The binder covers a long, mostly helical surface of the relaxosome protein TraM from Enterobacterales, where hydrophobic side chains and small alanines lie among scattered charges. All structures and outcomes described here are computed, and none has been measured.

Target sequence: MGRLNIYVKQKIESEIRDIVQAEIQKGAATNEMTISSMCNELLRLGLMVYKAQDEDGSAFDVLEFRRDLIKKAAASREAGVLITAMMSEVYERVCGNTDRGEIDEVINKNLSAIYNAESTAEQAHFVADDGE

Starting binder sequence: SRMLEQFRKASEYLDKFLDLAEEMKEELIEKKIKDKNKVKEAIEFFSLLSKRAHEIVNAGLSGEFDASTAEEYFDELEERAKKLIA

Predicted complex (target, then binder):
Amino acid sequence: MGRLNIYVKQKIESEIRDIVQAEIQKGAATNEMTISSMCNELLRLGLMVYKAQDEDGSAFDVLEFRRDLIKKAAASREAGVLITAMMSEVYERVCGNTDRGEIDEVINKNLSAIYNAESTAEQAHFVADDGE
Amino acid sequence: SRMLEQFRKASEYLDKFLDLAEEMKEELIEKKIKDKNKVKEAIEFFSLLSKRAHEIVNAGLSGEFDASTAEEYFDELEERAKKLIA
């Protein structure tokens, strides 16, 4: 974590302060919604837009690529869930009415891994999602 | 350019993962496997595939995508797929 010392135009500073105050009035925790945290989020978003601009195309292309990656990750989750359900039915037919302890452990472990991986990816690029 | 190139590369590998996943779904349905160990391996294969896909997404979105790592992930998945349908 680094420290920057910058001058901010008065209009931009005022707008940032207004946003922070509005979020606090909506119930944001004062130790989580600060001028510093809001500036960090805005800089993160600005860097994403800047990196995607005129050298690479429009900022809209970046948003579409983010959507594409998320959609494909969701598709891989769907495939994992569907095949797990199908294989569970196959196991039941192969083993009959046998105790399901072992296969239930395999199913739960792997479904948990699928959902944990999805949750990590969502947190990495949906920082504002926590803001309600 | 570098960020969009990383997104494009990540998307290309995700397409390879999804193509492999679809191929394996079709093969598992057609072969009607009856070995309980093969059933568990199929569940583990798709769980690993989903895990690797999300790792690629995270790397692409954070600007840390590495094509060499993604290729290793795909080779791992492809070898497991071959053993499943052998």

The binder's first helix lies along the target from V62 to about M86. Its second runs back from target Y91 toward H125, and its third lies away from the interface. Mutations always refer to the binder, and each variant is made from, and compared with, the best design so far.

## Variant 1

K34R with F46I is expected to be a weaker binder. Originally, the binder's loop residue K34 touches target V94, and F46 in helix 2 rests against target A79, G80 and I83. Isoleucine may cover this shallow patch less well than a flat ring, but the variant has no reliable pose in which to check.

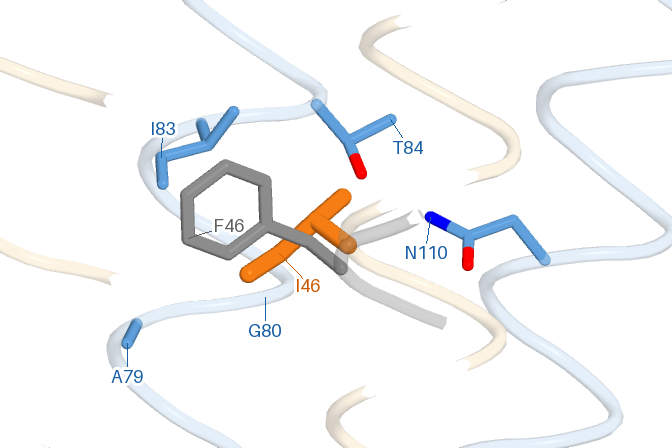
F46I near target A79, G80, I83 and T84, with the old side chain gray, the new one orange and target residues blue. Each close-up shows one of several predicted models, with close polar atoms joined by dashes; only those that persist from model to model count as bonds in the text.

## Variant 2

For R2L and F7V, both in helix 1, the predicted effect is strongly negative, and the binder's placement becomes uncertain. Binder R2 has no lasting contact, whereas F7 spans target V62, F65, R66 and L69. Shrinking this ring to valine is the likelier cause.

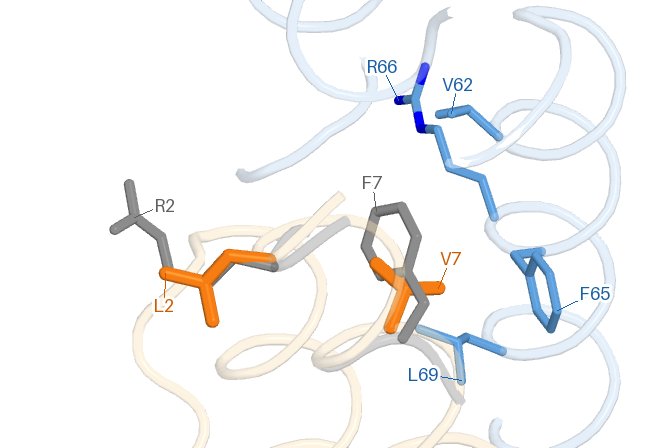
F7V and R2L, overlaid on the earlier pose, with target V62, F65, R66 and L69.

## Variant 3

I29F with V39I is superior by the score. Binder position 29 meets target M86 with either side chain. In helix 2, V39 reaches only target M87, while I39 also reaches V90 and Y91, so the extra carbon plausibly fills a hydrophobic recess. Both mutations are carried forward.

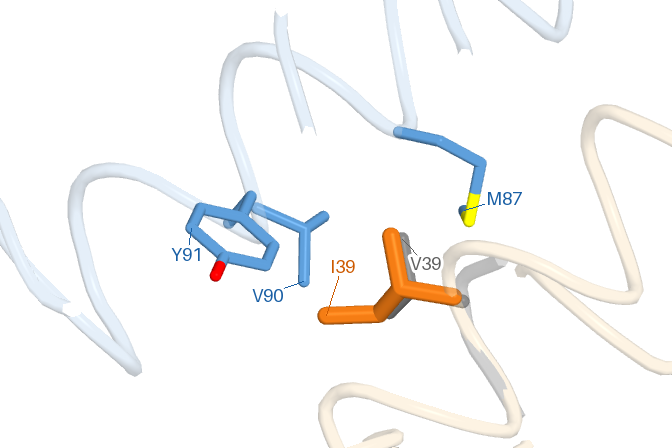
V39I beside target M87, V90 and Y91.

## Variant 4

Combining L14Q, D15I and K34W gives a much weaker expected binder, with no dependable pose. In helix 1, L14 lies against target L69 and K72, and D15 forms a salt bridge with that lysine. The mutations make the first position polar and the second uncharged, probably undermining this site. The replaced binder K34 only grazes target V94.

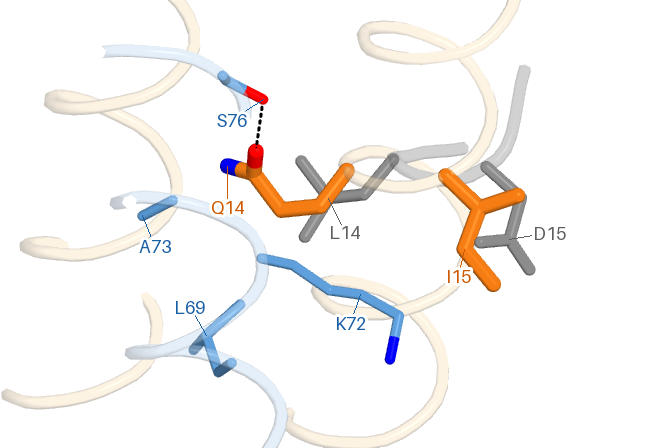
L14Q and D15I around target L69 and K72.

## Variant 5

L14D, K36H and E44S together are far inferior by the score and yield no trustworthy pose. Aspartate puts a charge where binder L14 meets target L69. Binder K36 lies along target Y91 and C95 and pairs with D99, which a shorter, mostly neutral histidine is unlikely to reproduce. Binder E44 has only marginal contact with target V106 and N110.

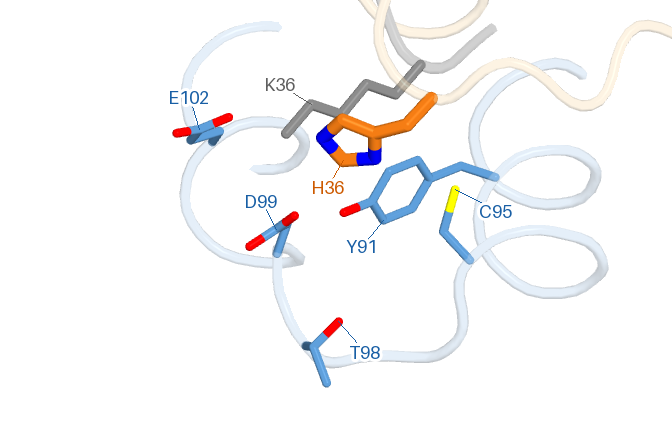
K36H near target Y91, C95, D99 and E102.

## Variant 6

The predicted effect of S11W with E44S is strongly negative, leaving the complex poorly defined. Binder S11 hydrogen-bonds to target D68 and K72. Tryptophan lacks its hydroxyl and may be too large for the space, though a contribution from the peripheral E44S cannot be excluded.

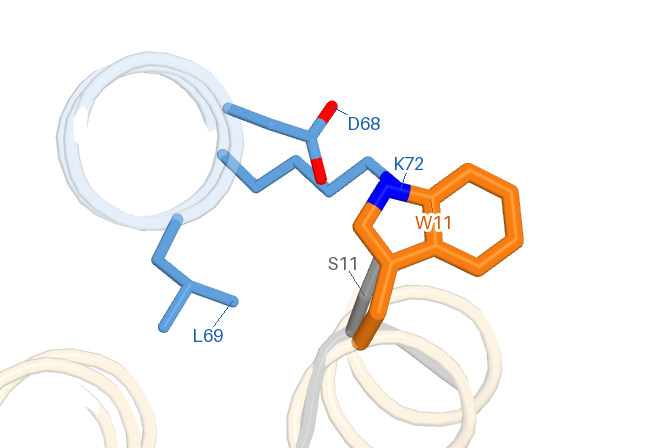
S11W, overlaid on the earlier pose, with target D68, L69 and K72.

## Variant 7

K34D and F74L have a positive predicted effect, and both are kept. Binder position 34 just brushes target V94 before and after, and position 74, in helix 3, makes no stable target contact. The contacts do not explain the gain.

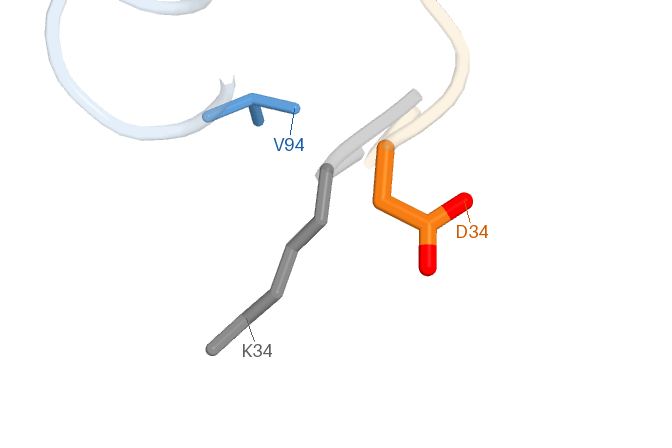
K34D beside target V94.

## Variant 8

R8M with I43G is expected to be a much weaker binder, and no convincing pose emerges. Binder R8 scarcely reaches target F65, but I43 sits against target T84, M87 and N110. Glycine removes that packing and tends to destabilize helices, making it the main suspect.

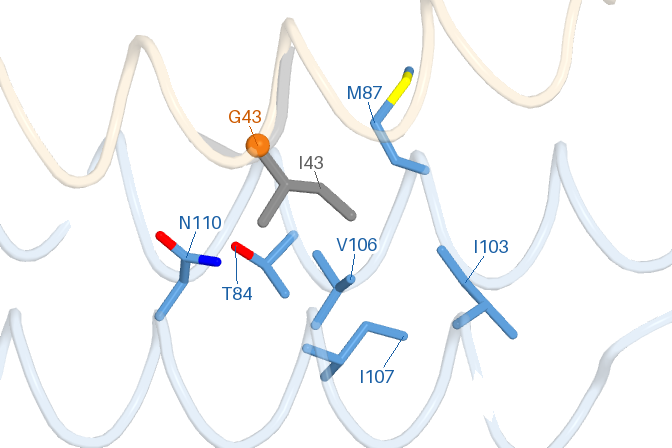
I43G, overlaid on the earlier pose, with target T84, M87, V106 and N110.

## Variant 9

With M3I and V57H, the design is far inferior by the score and cannot be placed reliably. Binder M3 contacts target M48 and K51, while V57 fits against target L69 and A73. A larger, polar histidine probably suits that tight nonpolar site poorly, although the change at position 3 may also matter.

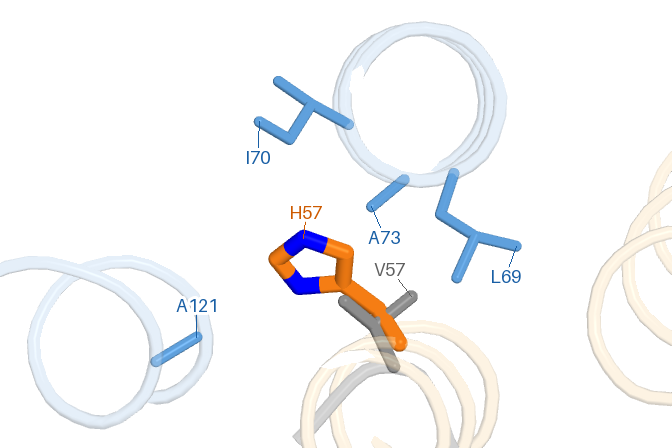
V57H among target L69, I70, A73 and A121.

## Variant 10

L14V with A42T is expected to be a stronger binder and becomes the best design so far. Binder V14 keeps target K72 but gives up L69, and T42 meets target M87 as alanine does. Elsewhere, binder M3, D15 and I33 gain packing with target V62, K72 and M87, respectively, while S11 loses its hydrogen bond to target D68. A smaller, still nonpolar residue at 14 may let the helix settle differently.

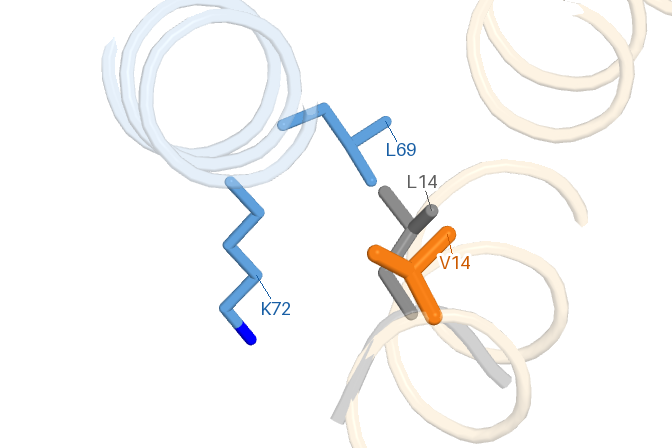
L14V beside target L69 and K72.

## Variant 11

For F7L, R8Y and K51V, the predicted effect is positive, and all three are retained. Binder L7 keeps target F65 and R66 but loses the ring's contacts with M48, V62 and L69. Binder Y8 now lies on target F65, and V51 covers target A113 and A117, where lysine hardly engages. Binder S50 and L61 also gain hydrogen bonds to target R77 and R66, respectively. The added contacts may outweigh those lost at position 7.

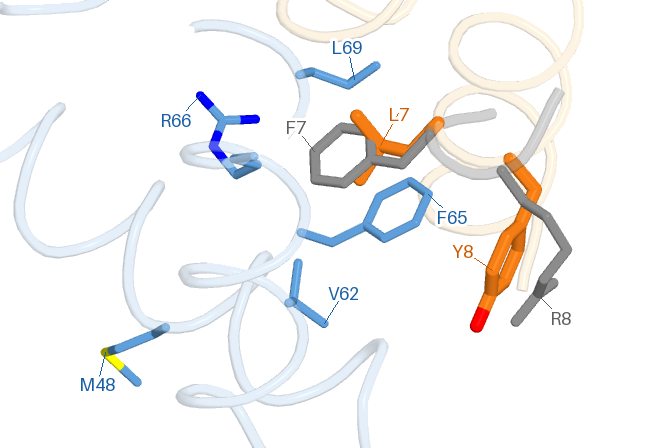
F7L and R8Y around target V62, F65, R66 and L69.

## Variant 12

L4M with T42E is far inferior by the score. Binder M4 extends leucine's contact with target V62 to D61 and F65, while E42 still meets target M87. A carboxylate beside that methionine may be costly. Binder S50 also loses its hold on target S76, although H54 gains contacts with target A73 and R77.

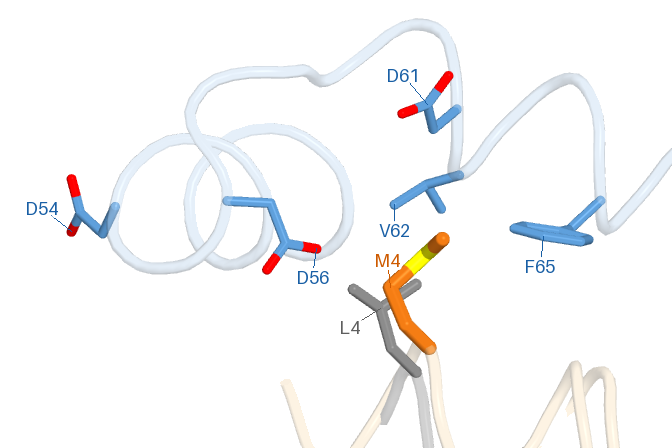
L4M near target D61, V62 and F65.

## Variant 13

I39A and L61R have a strongly negative predicted effect. Binder A39 keeps target M87 but no longer reaches V90 or Y91. Binder R61 preserves leucine's packing and bonds to the backbone of target A121, but it loses the hydrogen bond to target R66 and brings positive charge close to it. Lost packing and repulsion could both contribute.

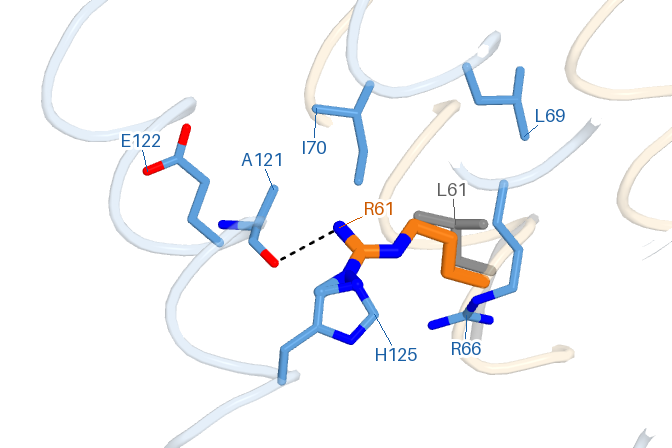
L61R among target R66, I70, A121 and H125.

## Variant 14

A much weaker binder is expected from L7V, I33N and F46D. Binder V7 keeps leucine's contacts and adds target L69, while N33 loses the packing of I33 on target M87. Binder D46 hydrogen-bonds to target T84 but puts a charge beside I83 in place of a ring. Making two hydrophobic contacts polar probably costs more than the new bonds return.

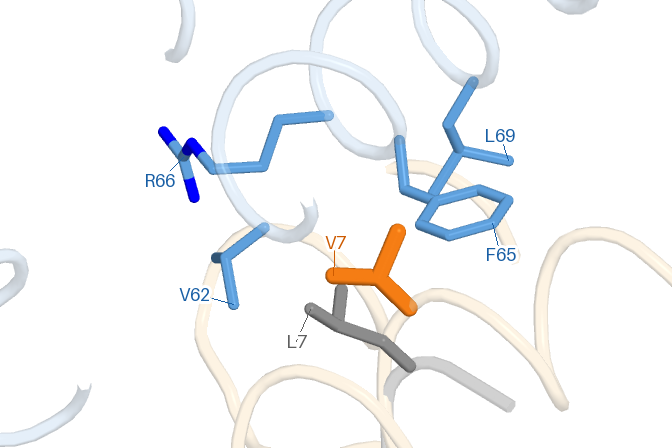
L7V near target F65, R66 and L69.

## Variant 15

L4F with L18V is inferior by the score. Binder position 4 touches target V62 either way. Binder L18 spans target K72, A75 and S76, whereas valine only skims K72, suggesting that it is too short. The hydrogen bond from binder L61 to target R66 also disappears.

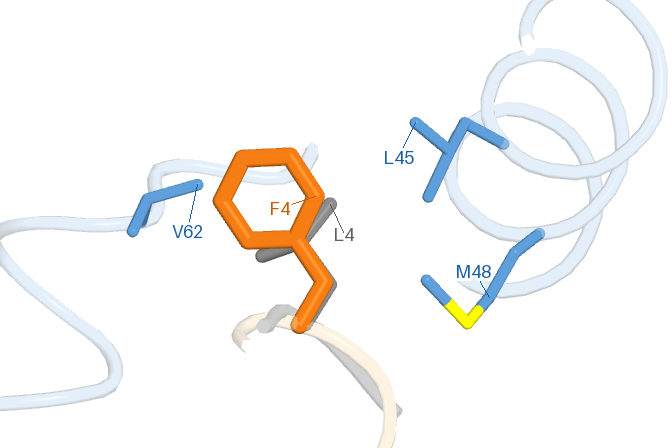
L4F near target M48 and V62, with the earlier binder overlaid on the new pose.

## Variant 16

The predicted effect of A10F, I39V and N58V is strongly negative. Binder position 10 remains at the fringe of target L69, and V39 keeps all of isoleucine's partners. Binder V58 trades asparagine's hydrogen bonds with target H125 for packing on A124, and binder L7 and L61 each lose an interaction with target R66. These changes do not single out a cause.

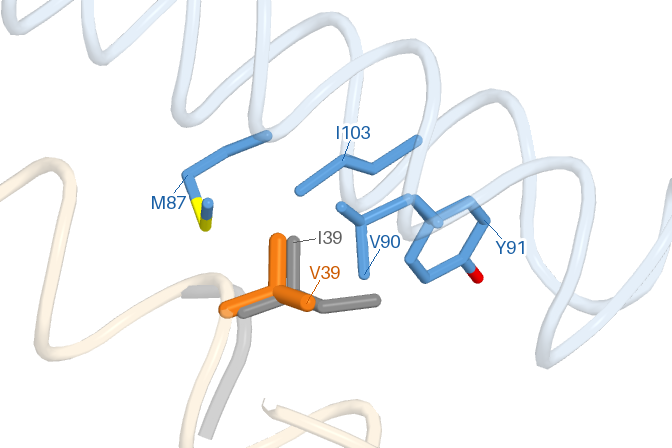
I39V beside target M87, V90 and Y91.

## Variant 17

Y8W with L49Y is expected to be a far weaker binder. Binder W8 keeps target F65 and adds M48, while Y49 loses leucine's faint contact with target S76. The neighboring binder S50 also lets go of S76, and L7 loses target R66. The larger rings may shift the helices out of their fit.

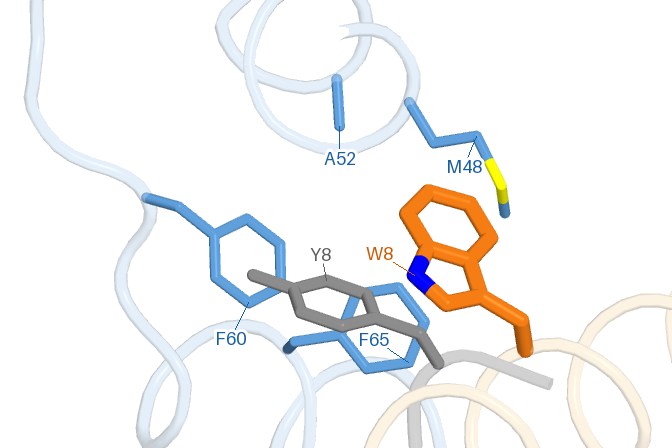
Y8W near target M48, F60 and F65, with the earlier binder overlaid on the new pose.

## Variant 18

L18H and E64P have a negative predicted effect. Histidine loses the contacts of binder L18 with target K72, A75 and S76, and loop position 64 stays off the interface. As with valine at 18, lost packing is a likely reason, despite new contacts from binder H54 to target A73 and R77.

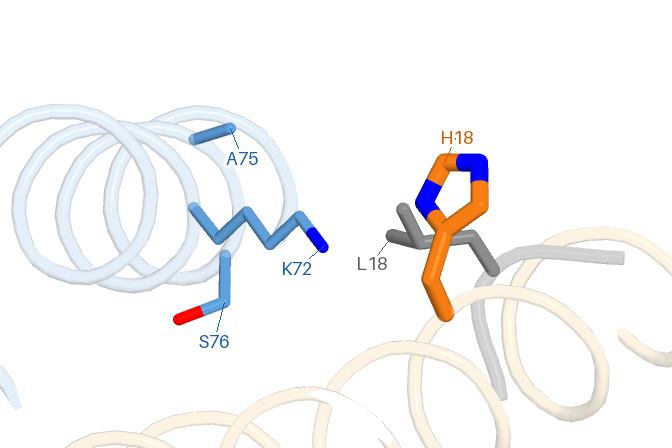
L18H beside target K72, A75 and S76.

## Variant 19

E44D, N58L and S62N leave the design about level by the score and are not adopted. Binder D44 gains a hydrogen bond to target N110, as does H54 to target E118. Binder L58 gives up the bonds to target H125 but lies on T120 and A121, and position 62 stays marginal. Gains and losses may cancel, so the H125 bonds appear replaceable.

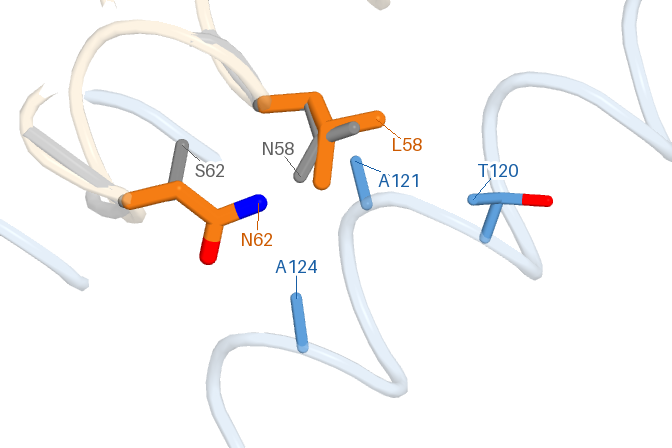
N58L and S62N near target T120, A121 and A124, with the earlier binder overlaid on the new pose.

## The final design and what the target favors

The best design overall is variant 11, which carries F7L, R8Y, L14V, I29F, K34D, V39I, A42T, K51V and F74L. It is far superior to the start by the score, and its interface is predicted with confidence.

Final binder sequence: SRMLEQLYKASEYVDKFLDLAEEMKEELFEKKIDDKNKIKETIEFFSLLSVRAHEIVNAGLSGEFDASTAEEYLDELEERAKKLIA

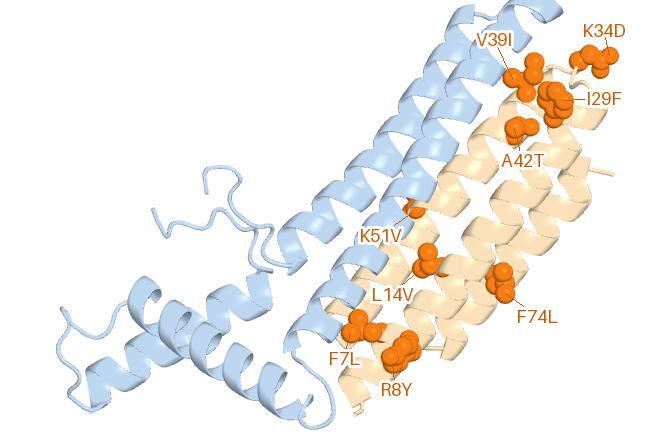
The final complex, with the target pale blue, the binder pale orange and side chains that differ from the start as orange spheres.

Because every variant combines mutations, preferences at single positions remain inferences. Along binder helix 1, the predictions favor L7 and Y8 against target F65, a compact nonpolar residue at 14, and leucine at 18 to reach target A75 and S76. Binder S11 and D15 supply polar partners for target K72.

Along helix 2, they favor hydrophobic I39, I43 and F46 over the target's I83 to Y91 stretch, supported by I33 in the loop and an uncharged residue at 42. Binder V51, V57 and L61 cover target A117, L69 and I70, respectively. Binder K36 and K40 complement target D99 and E102, while S47 and S50 hydrogen-bond to target N110 and S76.

The predictions disfavor polar or charged replacements at binder positions 14, 18, 42, 46 and 57, and positive charge near target R66. They also argue against stripping the side chains at 39 and 43, or adding large rings at 10, 11 and 49.